# Antibody Fv substitutions against a PC4 domain protein

The target is a transcriptional coactivator p15 (PC4) C-terminal domain-containing protein from Alphaproteobacteria.

Target sequence: MSNSIPIAVVEKNRTEEVRISLDVMHGRRLFNTRVYYEVGDGTKRPGKAGLALRLECLESFAEAVTSALMTARAKGYLK

Starting Fv, numbered sequentially along each chain: VH: EVQLVESGGGLVKPGGSLKLSCTASGFTFSDYRFSWVRQTPEKRLEWVAFISFDGKHTYYPDTVKGRFTISRDNAENTLYLQMSSLKSEDTAIYYCARNKPSSFGYWGLGTTLTVSS VL: DIQMTQSPSSLSASLGGRVTITCKASQDIGSDVAWYQHKPGKGPRLLIHYNRLIKPGIPSRFSGSGSGRDYSFSISNLEPEDVATYYCLQTHNRRSFGAGTKLELK

The predicted pose of the binder on its target:
Amino acid sequence: MSNSIPIAVVEKNRTEEVRISLDVMHGRRLFNTRVYYEVGDGTKRPGKAGLALRLECLESFAEAVTSALMTARAKGYLK
Amino acid sequence: EVQLVESGGGLVKPGGSLKLSCTASGFTFSDYRFSWVRQTPEKRLEWVAFISFDGKHTYYPDTVKGRFTISRDNAENTLYLQMSSLKSEDTAIYYCARNKPSSFGYWGLGTTLTVSS
Amino acid sequence: DIQMTQSPSSLSASLGGRVTITCKASQDIGSDVAWYQHKPGKGPRLLIHYNRLIKPGIPSRFSGSGSGRDYSFSISNLEPEDVATYYCLQTHNRRSFGAGTKLELK
């Protein structure tokens, strides 16, 4: 439960953010992403959306995301 | 170049009223939520009001609930704090702060309220 | 409401030294802690958010750590400009600040 290492916060939209952490759950190390949303007093709460990957998958996932970024740049989608 | 400038502070007798303003520049005001945070003479920081983008959702701690009203005018890039039934315990420097989900990233320089007989 | 118990209330340290300030939350706050520097006549300055993420433009000699209820903030290689009062803030449920720590140089 408390074995979470905070890595990054990526703004998703005006009321949501993606929190990225390295967690341990059931003896397994995980790369974790989760959408947090705002409630009516400005408090953030975890939503249902997210992705958790075993660390064995992390290098492959990072390569895939990097390929998407490179393609988006080449096509002029990023400004 | 993000700027938040508070104004409207002063000396008020107990039971009195005062309205604070915070004028924003250097960013799209309507894209952000805001808070008022005060620093007491004892150097404690207290969150006293919160307002959502469109003003539909507000929050106040019990210490000021019913006496303070936060509002915003998105056309004028201005945040307000209307204070009434003021008490000596409300004496503080009042800051407006631009809300982020995990922090208050930008603050003004503050405006001072003194409530005294 | 979540209480943040900050210690010490004041401390004195030498130039080039290292200091550590702690905040203990009344419940697990899931790393939802930020750290602020405040100098008289200025607005508070955000240094660290989400426990350990240093705000862009803030020197790397500032750091945060901890988990659960127990969080720490450290300044290494102390400089004269670090003389200030420091506050923790929890953002897990609403907002509440620690009482502050006044840092002075010897």

All structures and outcomes here are predicted rather than measured, so real binding may differ.

## VH p.Phe50Asn/p.Phe53Tyr/p.His57Tyr and VL p.Asp32Glu

Status of this variant: predicted affinity falls far below that of the starting Fv, which remains the parent sequence, the best design so far.

In the parent, VH Phe50 rests against target Asp41 and Gly42, VH Phe53 against target Arg14 and Thr15, and VH His57 against target Gly40. VL Asp32 forms a salt bridge with target Arg19. The variant cannot be placed reliably, so its contacts are unknown.

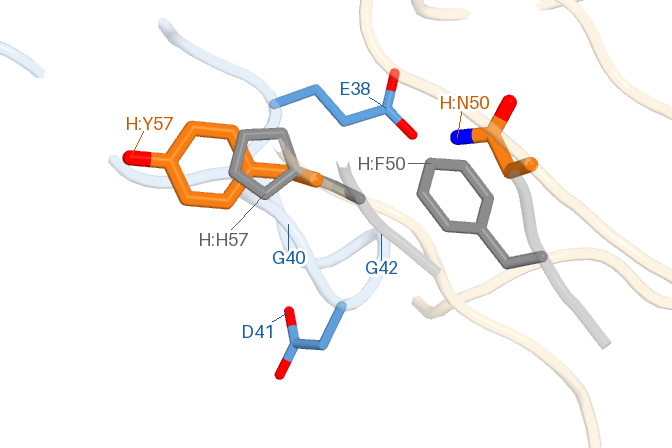
VH p.Phe50Asn/p.His57Tyr, with old side chains in gray, new ones in orange and target Glu38, Gly40, Asp41 and Gly42 in blue. These views use one predicted model apiece and draw its polar contacts as dashes; the text goes by what most predictions agree on, which may be fewer bonds.

## VH p.Phe53Tyr/p.His57Lys and VL p.Gly30Ser/p.Ser31Tyr

Given these substitutions, the model expects greatly diminished binding, and the parent sequence stays.

Both VH substitutions alter packing residues, whereas VL Gly30 has no stable contact and VL Ser31 only grazes target Pro6. Again no trustworthy complex emerges to show which change matters.

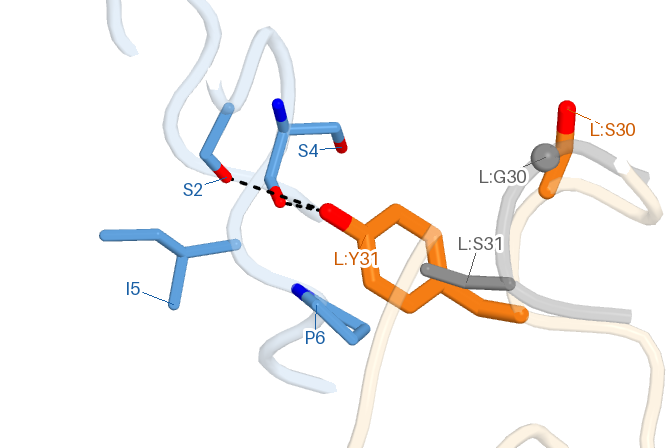
VL p.Gly30Ser/p.Ser31Tyr near target Ser2, Ser4, Ile5 and Pro6.

## VL p.Gly30Asp/p.Asn51Thr/p.Asn93Arg

This variant is predicted to engage the target more strongly than the parent sequence, and all three substitutions carry forward.

VL Asp30 hydrogen bonds to target Tyr36, where glycine offers no side chain. VL Thr51, like the asparagine, just brushes target Pro6. VL Arg93 trades a marginal contact with target Thr43 for a potentially repulsive position near target Arg45. The new hydrogen bond is a plausible benefit, though it is not tested alone.

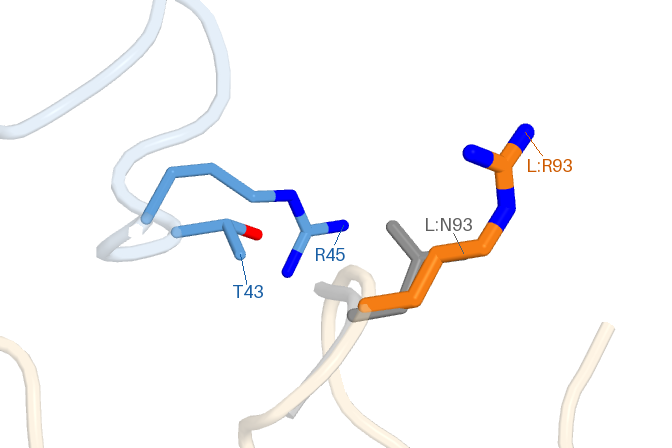
VL p.Asn93Arg beside target Thr43 and Arg45.

## VH p.Phe53Leu and VL p.Tyr50Arg/p.Arg52Ser/p.Arg94Tyr

Status of this variant: modelled affinity drops sharply versus the parent sequence, which is kept.

VL Tyr50 covers target Pro6, Ala8, Val9 and Arg19; arginine covers less and puts positive charge beside target Arg19. VL Ser52 loses the arginine's hydrogen bond to the target Pro6 backbone, VL Tyr94 loses a salt bridge to target Asp41, and VH Leu53 hardly reaches the target. The bond from VL Asp30 to target Tyr36 also disappears. Any of these losses could contribute.

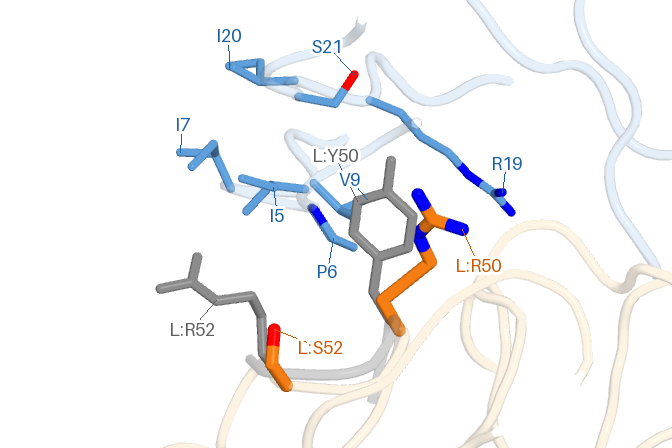
VL p.Tyr50Arg/p.Arg52Ser with target residues including Ile5, Pro6, Val9 and Arg19.

## VL p.Thr91Val

Given VL p.Thr91Val, the model expects diminished binding, so threonine stays.

Replacing a hydroxyl with a methyl group exchanges a faint contact with target Thr43 for an equally faint one with target Lys44. These contacts do not explain the decline.

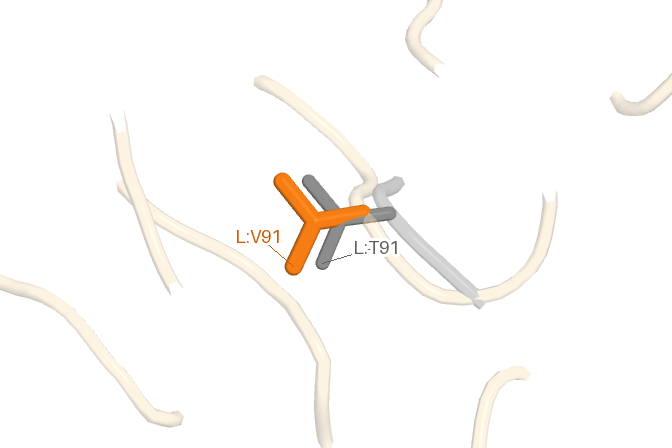
VL p.Thr91Val, with no target residue close enough to draw.

## VH p.Pro101His

The VH p.Pro101His variant is predicted to bind more strongly and becomes the parent sequence.

Proline lies against target Lys44. Histidine instead meets target Val9 and hydrogen bonds to target Glu17, suggesting that a polar ring suits this mixed surface. Neighbors shift too: VH Ser102 gains packing against target Thr43, while VL Arg94 gives up its salt bridge to target Asp41 and moves its backbone hydrogen bond there from target Thr43.

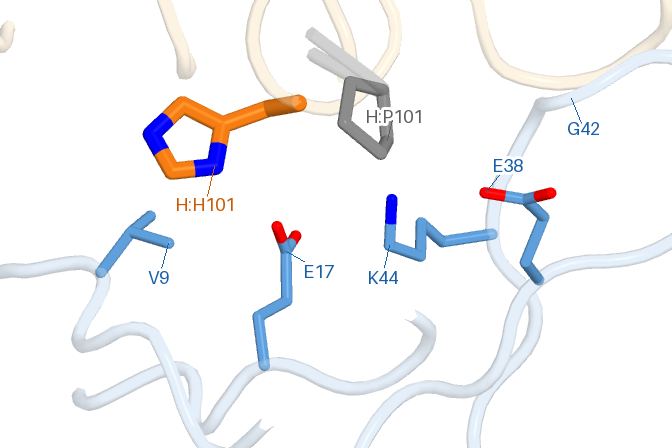
VH p.Pro101His among target Val9, Glu17, Glu38, Gly42 and Lys44.

## VH p.Tyr32Lys and VL p.Ser31His/p.His92Tyr

Status of this variant: computed affinity is diminished, and the parent sequence stands.

Both VL positions go from marginal contacts to hydrogen bonds, VL His31 with the target Ser4 backbone and VL Tyr92 with the target Lys44 backbone. VH position 32 has no steady contact either way. However, VH Ser30 loses its bond to target Arg14, and VH Arg33 and Phe50 lose packing against target Glu38 and Asp41, respectively. These losses may outweigh the gains.

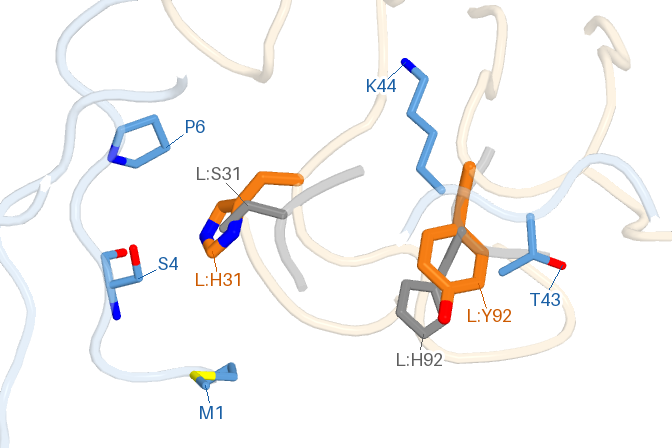
VL p.Ser31His/p.His92Tyr with target Met1, Ser4, Pro6, Thr43 and Lys44.

## VL p.His92Tyr

Given VL p.His92Tyr alone, the model expects essentially unaltered binding, and the substitution is not adopted.

Histidine skims target Thr43, Lys44 and Arg45, whereas tyrosine uses its backbone to hydrogen bond to target Arg45. An extra bond need not help, perhaps because its partners must first give up bonds to water.

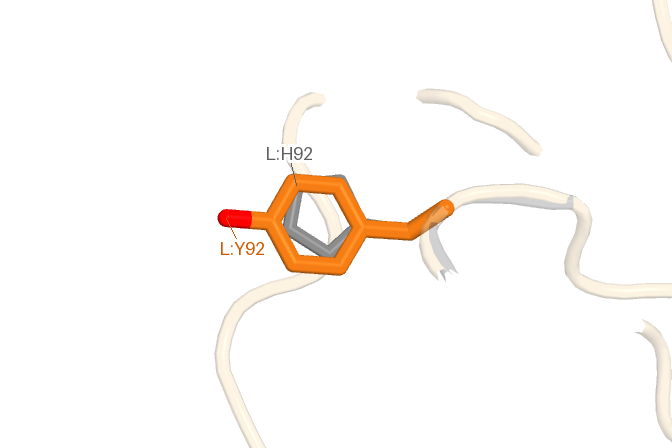
VL p.His92Tyr, with no target residue within drawing range.

## VL p.Arg52Asp

The VL p.Arg52Asp variant is predicted to engage the target far less strongly than the parent sequence and is dropped.

Arginine lies along target Ile5 and Pro6 and hydrogen bonds to the latter's backbone. Aspartate keeps only the proline packing. Its short, acidic side chain cannot donate to a backbone carbonyl, so this site probably needs both reach and a hydrogen bond donor.

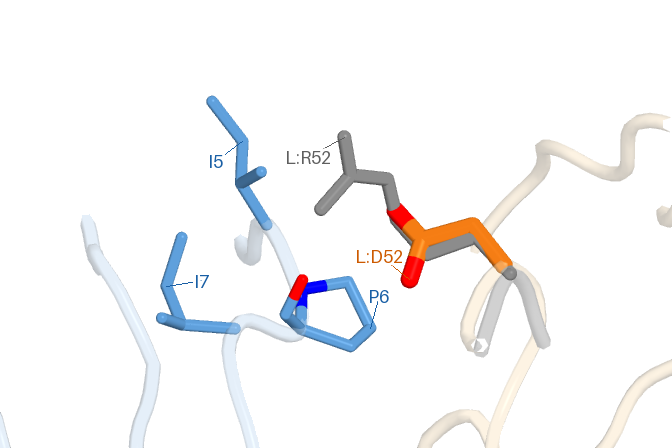
VL p.Arg52Asp against target Ile5, Pro6 and Ile7.

## VL p.Asp28Asn/p.Tyr50Gly/p.Arg52Tyr

Status of this variant: predicted affinity is much lower, leaving the parent sequence in place.

VL Asp28 has no lasting contact, but the other substitutions remove the aromatic cover over target Pro6, Ala8, Val9 and Arg19, along with the arginine just tested. That likely undermines this patch, although the complex is too uncertain to show new contacts.

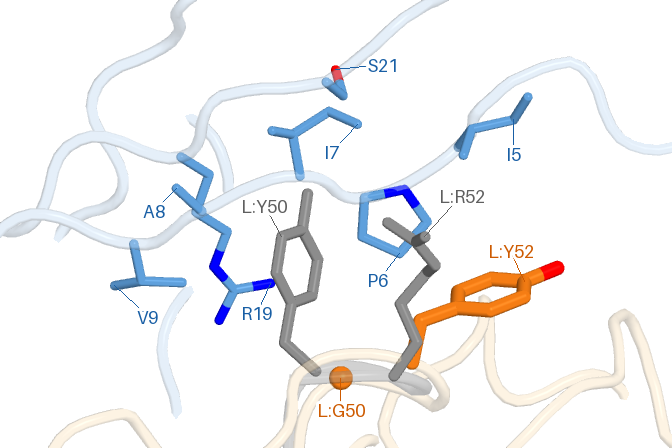
VL p.Tyr50Gly/p.Arg52Tyr with target Ile5 through Val9, Arg19 and Ser21.

## VL p.Arg94Gly

Given VL p.Arg94Gly, expected binding is about the same, and the parent sequence is unchanged.

In this parent, VL Arg94 bonds to target Asp41 through its own backbone. Glycine preserves that bond, which may explain why the side chain is dispensable.

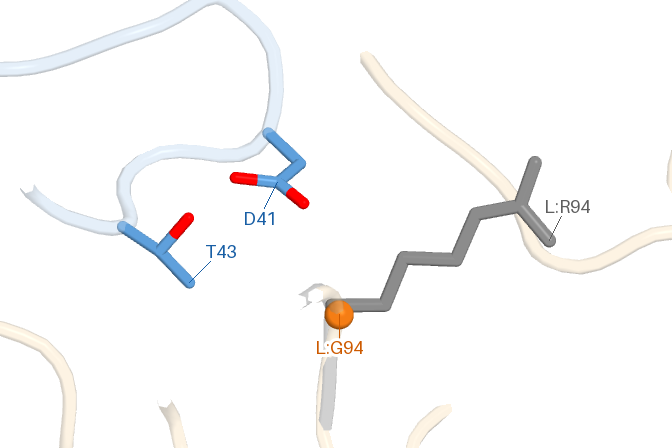
VL p.Arg94Gly beside target Asp41 and Thr43.

## VH p.Phe53Tyr

The VH p.Phe53Tyr variant is modelled to bind about as strongly as the parent sequence, which stays.

Either ring sits against target Arg14, a favorable pairing of aromatic and cationic groups. VH Ser30 loses its backbone bond to that arginine at no evident cost.

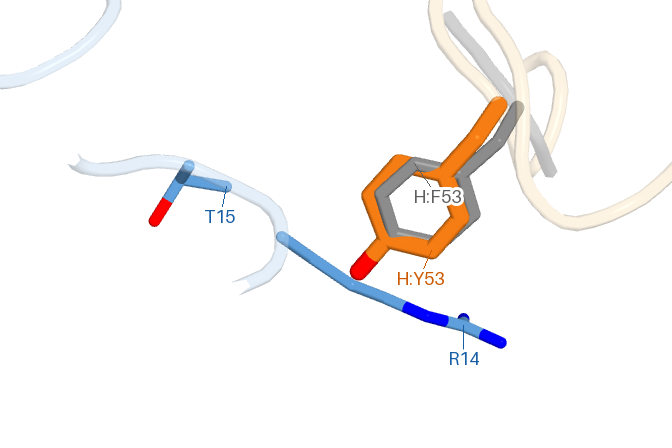
VH p.Phe53Tyr next to target Arg14 and Thr15.

## VH p.Arg33Glu/p.Phe53Asn/p.Ser102Lys and VL p.Asp28Trp

Status of this variant: computed affinity is greatly diminished, and nothing carries forward.

VH Arg33 forms a salt bridge with target Glu38 and bonds to the target Arg14 backbone; glutamate loses both and sets acid against acid. VH Asn53 scarcely reaches target Arg14, VH Lys102 loses the serine's packing against target Thr43, and VL position 28 remains unengaged. The charge reversal is a natural suspect, but it is not isolated.

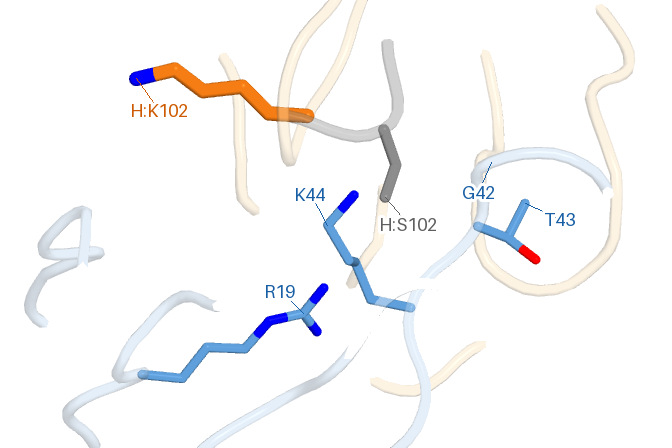
VH p.Ser102Lys near target Arg19, Gly42, Thr43 and Lys44.

## VH p.Phe53Arg/p.Tyr59His/p.Ser102Leu and VL p.Thr91Trp

Given these substitutions, the model expects much weaker binding, so the parent sequence remains.

VH Arg53 gains a salt bridge to target Glu38 and a bond to the target Arg14 backbone, but sits near that arginine's positive charge, while VH Arg33 loses its own bond there. VH His59 still meets target Asp41, VH Leu102 loses target Thr43, and VL Trp91 makes only glancing contacts. Crowded charges or added bulk could be responsible.

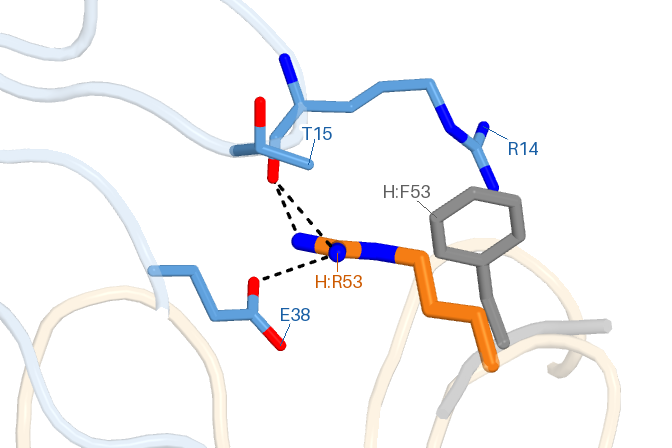
VH p.Phe53Arg with target Arg14, Thr15 and Glu38.

## VH p.Phe53Tyr and VL p.Thr91Val/p.His92Tyr/p.Arg94Gly

This variant is predicted to engage the target more strongly than the parent sequence and replaces it.

VH Tyr53 keeps the packing against target Arg14, VL Val91 grazes target Thr43, and VL Gly94 keeps the backbone bond to target Asp41. VL Tyr92 turns histidine's faint contacts into backbone hydrogen bonds with both target Thr43 and Arg45.

Individually, three of these substitutions are neutral and VL p.Thr91Val is harmful, so the gain appears to depend on context. Perhaps flexible glycine lets CDR-L3 settle better against the target.

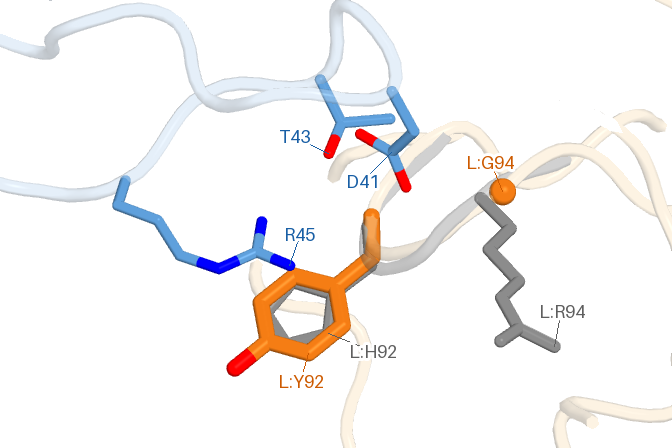
VL p.His92Tyr/p.Arg94Gly alongside target Asp41, Thr43 and Arg45.

## VH p.Asp31Glu and VL p.Tyr92Ala/p.Gly94Asn

Status of this variant: predicted affinity is diminished, and the parent sequence is retained.

VH Asp31 forms a salt bridge with target Arg14 that the longer glutamate loses. VL Ala92 loses the backbone bonds to target Thr43 and Arg45, while VL Asn94 keeps the one to target Asp41. Either loss may matter, and the second suggests that side chains help position this loop's backbone.

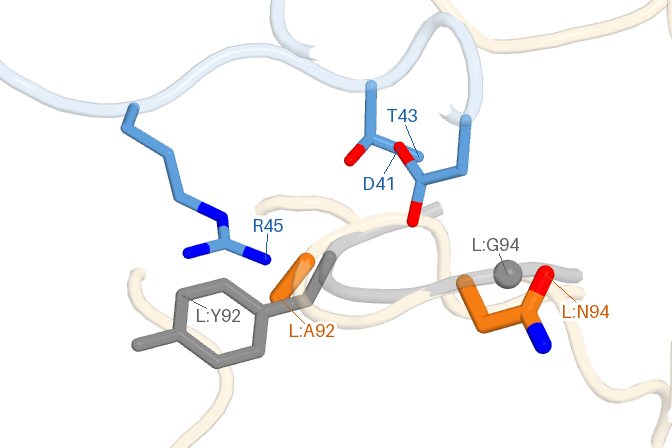
VL p.Tyr92Ala/p.Gly94Asn near target Asp41, Thr43 and Arg45.

## VH p.Tyr32Lys

Given VH p.Tyr32Lys, the model expects roughly unaltered binding, and tyrosine stays.

Neither residue contacts the target consistently. The backbone bond from VH Ser30 to target Arg14 disappears, again without apparent penalty.

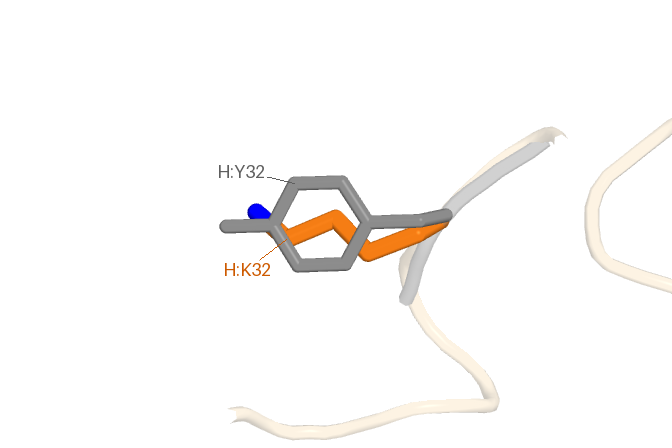
VH p.Tyr32Lys, with no target residue near enough to show.

## VL p.Ile54Leu

The VL p.Ile54Leu variant is predicted to bind about as strongly as the parent sequence and is not adopted.

Neither hydrophobic isomer makes a stable target contact, consistent with the lack of effect.

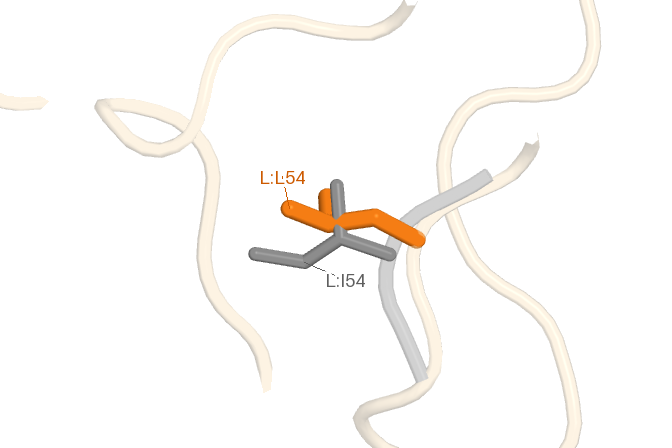
VL p.Ile54Leu, without any target residue close enough to appear.

## The final design and what the predictions favor

The best design combines VH p.Phe53Tyr/p.Pro101His with VL p.Gly30Asp/p.Asn51Thr/p.Thr91Val/p.His92Tyr/p.Asn93Arg/p.Arg94Gly. Its interface is confidently modelled, and its predicted binding is far better than that of the starting Fv.

Final sequence: VH: EVQLVESGGGLVKPGGSLKLSCTASGFTFSDYRFSWVRQTPEKRLEWVAFISYDGKHTYYPDTVKGRFTISRDNAENTLYLQMSSLKSEDTAIYYCARNKHSSFGYWGLGTTLTVSS VL: DIQMTQSPSSLSASLGGRVTITCKASQDIDSDVAWYQHKPGKGPRLLIHYTRLIKPGIPSRFSGSGSGRDYSFSISNLEPEDVATYYCLQVYRGRSFGAGTKLELK

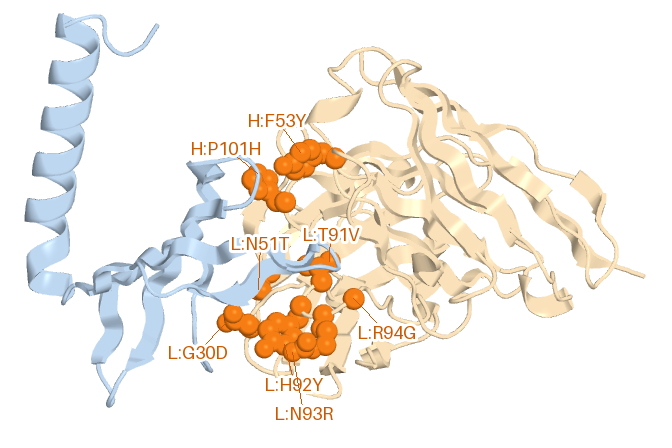
The final complex, with the target in pale blue, the binder in pale orange and side chains that differ from the start as orange spheres.

Along target Ile5 to Val9, the predictions favor a long hydrogen bond donor, VL Arg52, the clearest individual requirement. Aromatic VL Tyr50 and hydrophobic VL Leu53 pack beside it, while acidic VL Asp32 and Asp30 meet target Arg19 and Tyr36, respectively.

Around target Arg14 and Glu38, they favor a short acid at VH 31, arginine at VH 33 and an aromatic ring at VH 53, though this evidence comes mostly from combined substitutions. Histidine is preferred to proline at VH 101, even though its contacts do not persist in the final complex.

At target Asp41 to Arg45, the favored arrangement pairs aromatic packing from VH Phe50 and Tyr59 with backbone hydrogen bonds from VL Tyr92 and Gly94, in a loop whose substitutions are best judged together.

The predictions argue against shortening VL Arg52, removing the rings at VL 50 or VH 53, and placing an acid opposite target Glu38.